The target is YtxJ, a bacillithiol system redox-active protein from Membranihabitans, possibly a single domain of it: MKNIKELQSTEDLDLLIERSKEKPQIIFKHSTSCSISAFVKNRVYKQLKSDSQDLDFNYLDLIQYRNISNLIADRFQVIHESPQIIVVSKGQSIYNASHLDISMDALPVVLEKIS

The starting binder is an antibody Fv: VH: QVQLQESGAELVRPGASVKLSCKASGYTFTESGMNWVKQRPGQGLEWIGNIDFYYEITNYNQKFKDKATLTVDKSSNTAYIQLSSPTSEDSAVYYCTRVRSTQGYWGQGTTLTVSA VL: DIQLTQSPALMSASPGEKVTMTCSASSSVSNIYWYQQKPRSSPKPWIYLKSNRASGVPARFSGSGSGTSYSLTISSMEAEDAATYYCQQSTLPPPTFGGGTKLELK

Binder residues carry H: for the heavy chain or L: for the light chain, numbered sequentially along each, and residues without a prefix belong to the target. Every structure here, and every gain, loss or tie, is computed rather than measured.

The site spans helices, loops and a strand. The heavy chain meets the helical residues Asp14, Leu71, Asp74 and Arg75, along with the loop from Gln77 to His80. The light chain shares that loop, lies along the strand from Ile94 to Ala97, and reaches Asp101. The starting design is our first lead.

The first candidate carries L:Ser30→Val in CDR-L1, and is predicted to bind about as before. Serine rests against Ala97 and hydrogen-bonds to Asp101. Valine gives up that bond but touches both residues, while L:Asn31 gains a hydrogen bond to the Asn96 backbone. The changes seem to cancel, and serine stays.

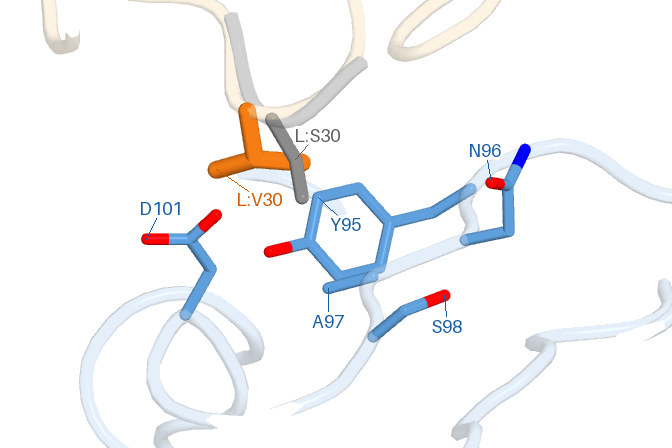
L:Ser30→Val near Asn96, Ala97 and Asp101, with the old side chain gray, the new one orange and target residues blue. Each close-up shows one of several predicted models, with close polar atoms joined by dashes; the text counts only contacts that most of the models share.

If H:Asn50→Gly in CDR-H2 and L:Ser30→Glu are applied together, predicted binding drops sharply. The original asparagine only grazes Gln77, and the variant has no reliable bound structure. Glutamate may be repelled by Asp101, or glycine may loosen the heavy-chain loop, but the effects cannot be separated.

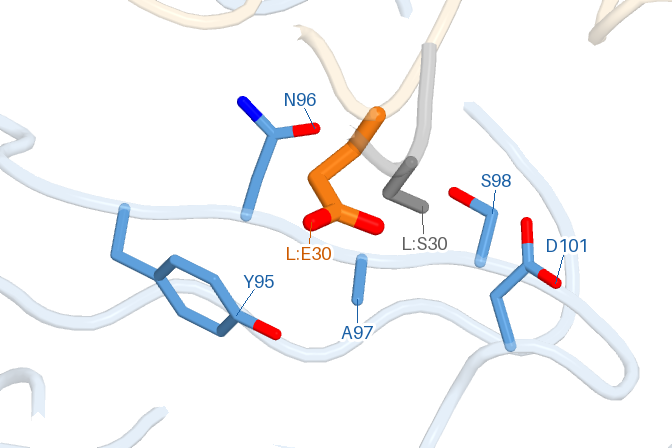
L:Ser30→Glu beside Ala97, Ser98 and Asp101.

For this target, L:Lys50→Ile in CDR-L2 is computed to be strongly unfavorable. Lysine forms a salt bridge with Asp101, and with isoleucine no convincing complex emerges. A hydrocarbon side chain cannot replace that charge pairing, which probably explains the loss.

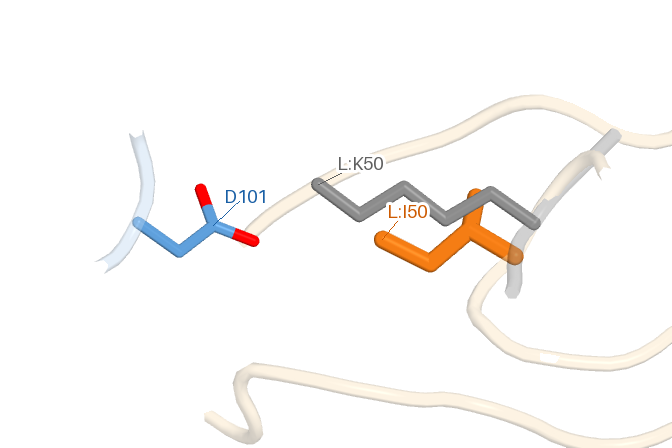
L:Lys50→Ile with the target's Asp101.

Judged against the current lead, H:Ser32→His in CDR-H1 plus L:Ser30→Phe gives much weaker predicted binding. The heavy-chain serine brushes Asp74 and Gln77, and the light-chain one bonds to Asp101. With rings at both positions, the binder cannot be placed with confidence. Either could crowd the interface.

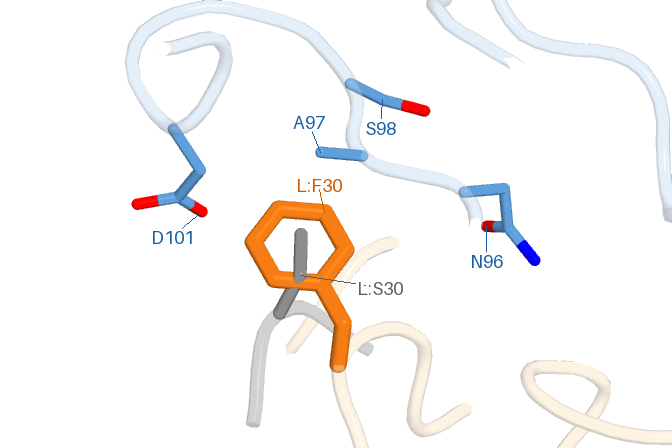
L:Ser30→Phe near Asn96, Ala97, Ser98 and Asp101.

H:Tyr27→Trp in CDR-H1 leaves the binder's predicted potency about level. Tyrosine makes only glancing contact with Asp74, and tryptophan finds no lasting partner. The binder also sits differently on the target, so the tie says little about local fit. Tyrosine is retained.

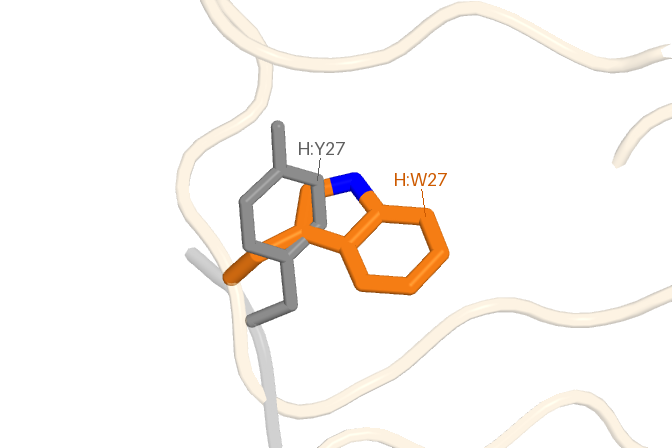
H:Tyr27→Trp, with the old binder laid onto the new pose and no target residue close enough to draw.

The H:Gly33→Asp mutant, also in CDR-H1, is expected to bind far less avidly than the current lead. Glycine's backbone hydrogen-bonds directly to that of Asp74, whereas the mutant has no dependable pose. So close an approach probably leaves little room for a side chain, especially an acid facing another acid.

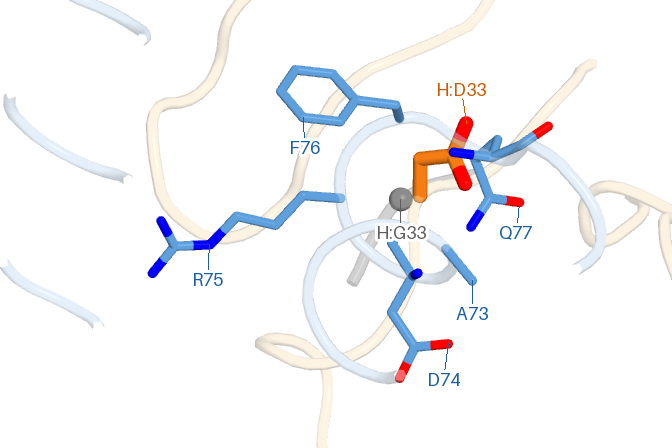
H:Gly33→Asp laid onto the earlier pose, near Asp74, Arg75 and Gln77.

With L:Thr91→Leu in CDR-L3, the binder is predicted to engage the target much less readily. Threonine lies against Tyr95. Leucine might seem a natural partner for an aromatic ring, yet it yields no trustworthy complex. Its different branching or lack of a polar group may suit this spot poorly.

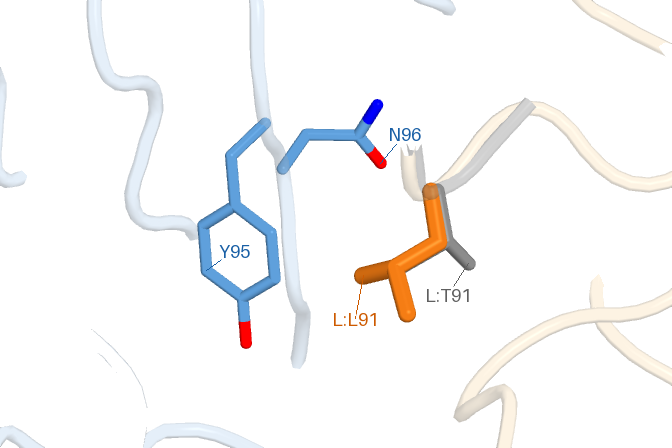
L:Thr91→Leu laid onto the earlier pose, beside Tyr95 and Asn96.

If H:Asn50→His is applied alone, modelled binding falls steeply. Asparagine scarcely reaches Gln77, and the histidine variant cannot be reliably positioned, so the contacts do not explain the size of the drop.

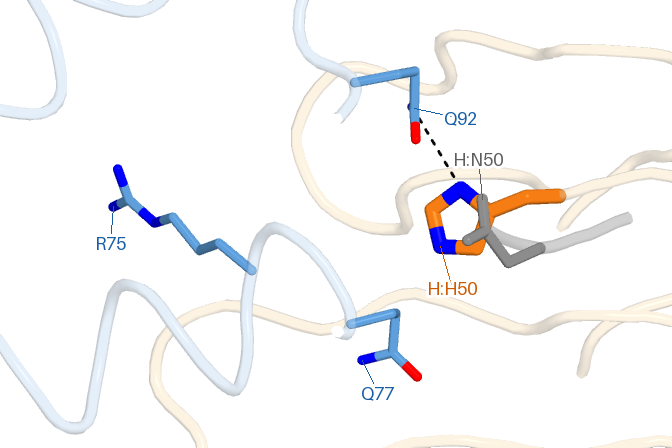
H:Asn50→His among Arg75, Gln77 and Gln92.

H:Arg98→Glu in CDR-H3 comes out as highly unfavorable in the prediction. Arginine only skims Gln77, and the charge reversal leaves no credible bound arrangement. The arginine may support the loop's shape, or an added acid may be unwelcome at a site already rich in acids.

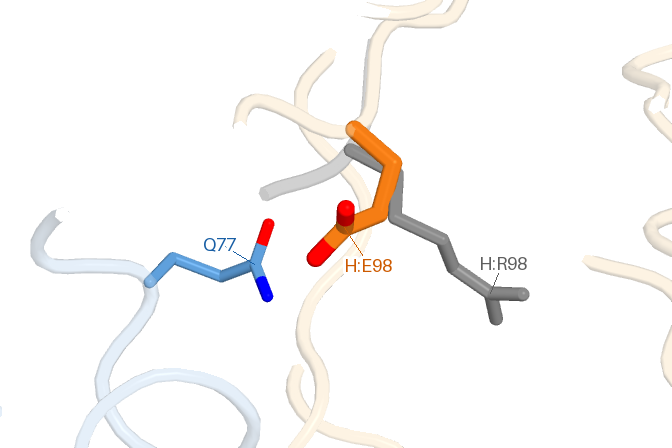
H:Arg98→Glu laid onto the earlier pose, next to Gln77.

Compared with the current lead, L:Asn31→Leu in CDR-L1 brings greatly diminished predicted binding. Asparagine hydrogen-bonds to Asn96, while the variant's placement is uncertain. Leucine is similar in size but has no amide, which suggests that polarity matters here.

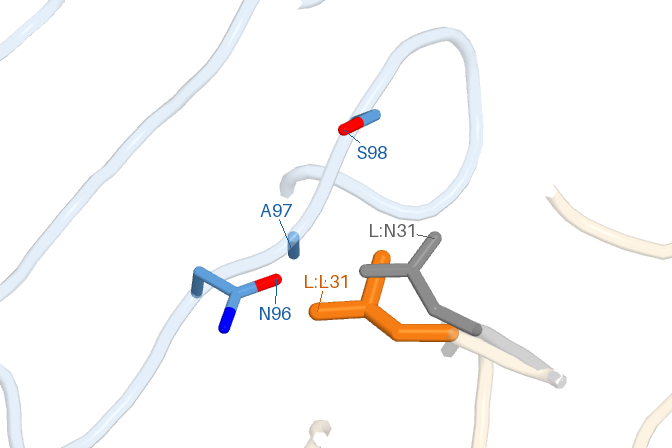
L:Asn31→Leu laid onto the earlier pose, by Asn96, Ala97 and Ser98.

H:Asp52→Trp in CDR-H2 renders the binder far less potent, as modelled. Aspartate sits just within reach of Arg75, and tryptophan gives no well-defined complex. A small acid is plausibly a better neighbor for that arginine than a bulky ring. The starting design is still the current lead.

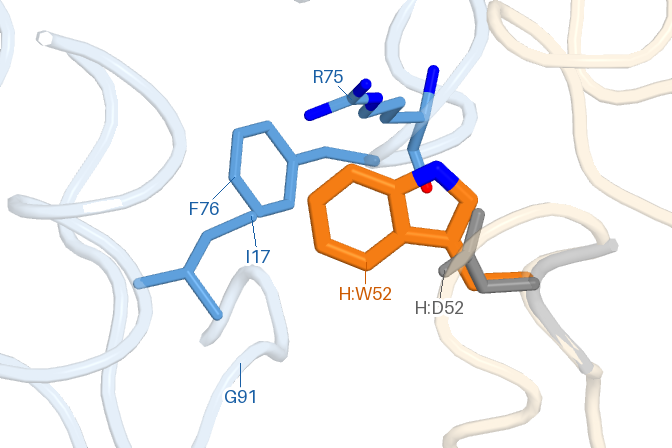
H:Asp52→Trp laid onto the earlier pose, near Ile17, Arg75 and Phe76.

The L:Leu92→Met mutant in CDR-L3 is expected to bind more avidly than the current lead. Leucine leans on Tyr95, whereas methionine packs against Lys113 on a nearby helix. Its longer, unbranched side chain may adapt more easily to this surface. This candidate becomes the current lead.

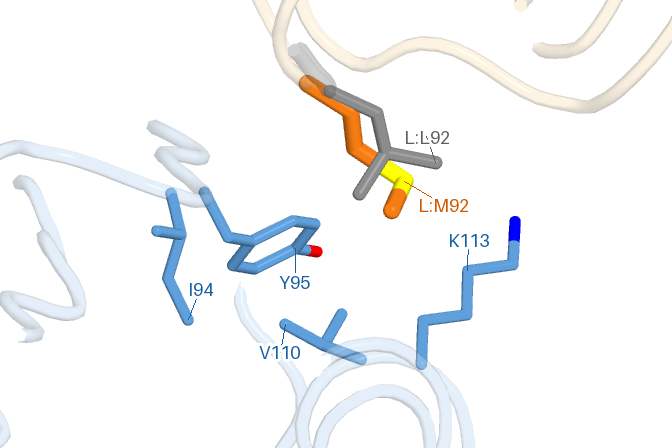
L:Leu92→Met with Ile94, Tyr95, Val110 and Lys113.

Given L:Ser90→Asn in the same loop, the binder is now predicted to bind more readily. Asparagine keeps the hydrogen bond that serine's backbone makes to Asn96 and adds one to the backbone of Gln77. The longer amide thus links the target's strand and loop, a likely source of the gain. Meanwhile, L:Ser30 trades its bonds to Asp101 and the Ser98 backbone for one to the Asn96 backbone. The substitution is carried forward alongside L:Met92.

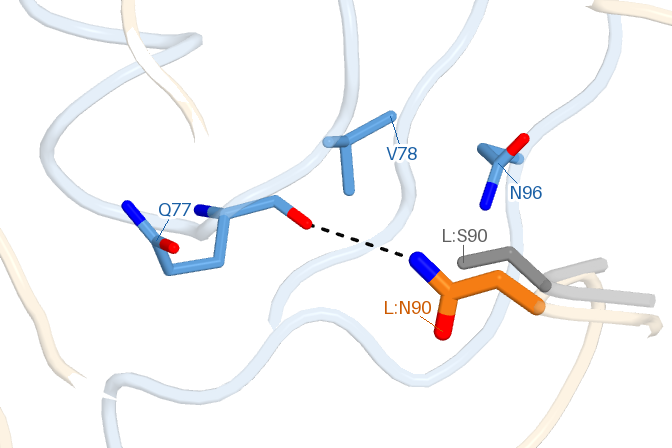
L:Ser90→Asn with Gln77, Val78 and Asn96.

If L:Thr91→Arg is applied next, predicted binding stays roughly flat. Arginine preserves the Tyr95 packing and the backbone pairing with Asn96, bonds further to Asn96, and forms a salt bridge with Asp101. However, H:Arg100 loses its salt bridge to Asp74, and L:Ser30 shifts from Asn96 and Ala97 to Asp101. Gains and losses appear to balance, and threonine stays. Since arginine fits, size alone is unlikely to explain the earlier leucine result.

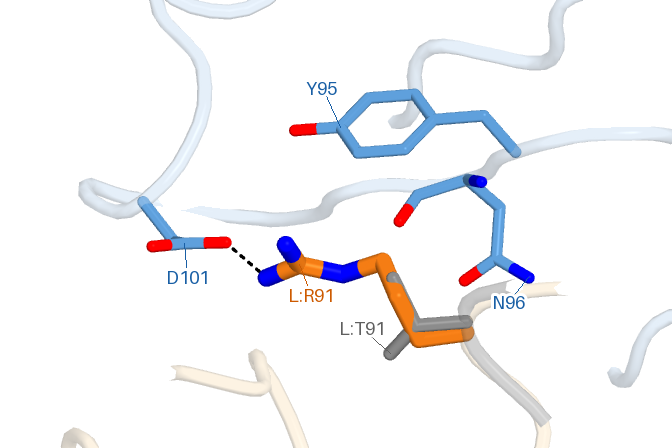
L:Thr91→Arg with Tyr95, Asn96 and Asp101.

Against YtxJ, L:Asn90→Arg is computed to be very unfavorable. Asparagine connects Gln77 and Asn96, but with arginine there is no reliable pose to inspect. A position that accepts serine and prefers asparagine may simply lack room for a long, charged side chain.

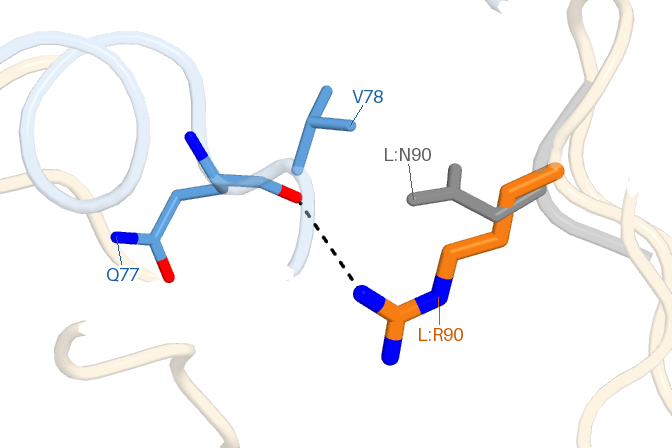
L:Asn90→Arg beside Gln77 and Val78.

Judged against the current lead, H:Glu31→Tyr in CDR-H1 together with H:Tyr54→Lys in CDR-H2 confers improved predicted binding. Where glutamate touches Leu71, the new tyrosine spreads across Thr10, Leu13, Asp14, Leu71 and Arg75. It hydrogen-bonds to Asp14 and the Thr10 backbone, and its own backbone pairs with that of Arg75. At H:54, a tyrosine with no stable contact gives way to a lysine that forms a salt bridge with Asp14.

Both changes make chemical sense: a ring covers more of the helical surface, and the binder becomes more positive near an aspartate. Neither is tested alone, so the credit belongs to the pair, and both join the current lead.

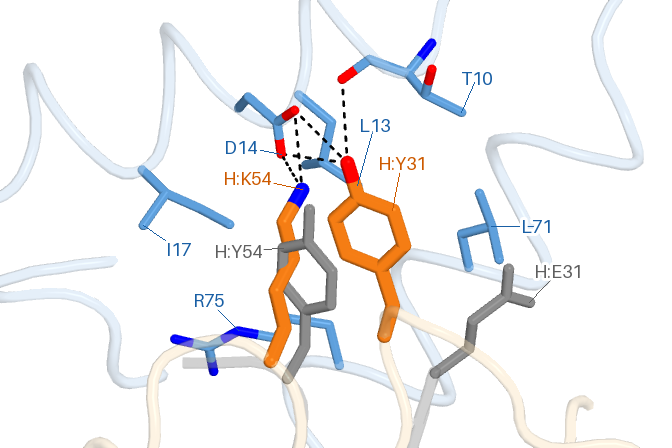
H:Glu31→Tyr and H:Tyr54→Lys with Thr10, Leu13, Asp14, Leu71 and Arg75.

H:Ser32→Thr makes the binder neither clearly more nor less potent in the prediction. Both residues lightly brush Asp74. H:Tyr31 loses its backbone bond to Arg75, and L:Ser30 moves its hydrogen bond from the Asn96 backbone to that of Ser98. The extra methyl group seems tolerated, but it is not kept.

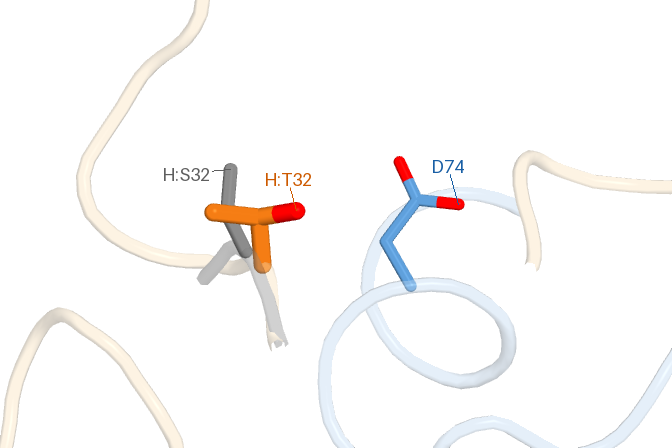
H:Ser32→Thr next to Asp74.

The best design overall combines L:Leu92→Met, L:Ser90→Asn, H:Glu31→Tyr and H:Tyr54→Lys. It is predicted to bind far better than the start, with a confidently modelled interface in which L:Met92 rests against Tyr95.

Its sequence is: VH: QVQLQESGAELVRPGASVKLSCKASGYTFTYSGMNWVKQRPGQGLEWIGNIDFKYEITNYNQKFKDKATLTVDKSSNTAYIQLSSPTSEDSAVYYCTRVRSTQGYWGQGTTLTVSA VL: DIQLTQSPALMSASPGEKVTMTCSASSSVSNIYWYQQKPRSSPKPWIYLKSNRASGVPARFSGSGSGTSYSLTISSMEAEDAATYYCQQNTMPPPTFGGGTKLELK

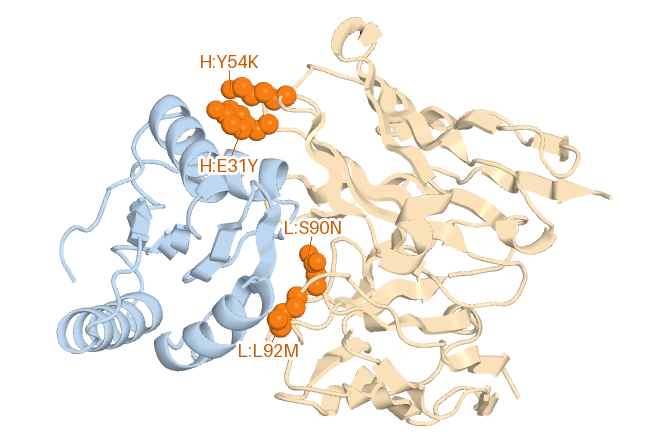
The final complex, with the target pale blue, the binder pale orange and side chains that differ from the start as orange spheres.

So what does YtxJ want from a binder? On the helices, the predictions favor tyrosine at H:31 together with lysine at H:54, supplying broad packing and partners for Asp14. Beside them, they favor glycine at H:33 against the Asp74 backbone and a small acid at H:52, which ends up salt-bridged to Arg75. H:Asn35 and the stretch from H:Val99 to H:Thr102 hold the center, around Asp74, Gln77 and His80, though no candidate varies them.

Along the strand, the predictions favor a compact amide at L:90, flexible methionine at L:92, a polar residue such as threonine or arginine at L:91, and lysine at L:50 facing Asp101. Modest swaps at L:30 and H:32 are tolerated without benefit. The things to avoid are bulky replacements at H:52 and L:90, an acid at H:33, and hydrophobic stand-ins for L:Asn31, L:Lys50 or L:Thr91. The predictions also favor keeping H:Asn50 and H:Arg98, a reminder that a residue with little target contact is not necessarily free to change.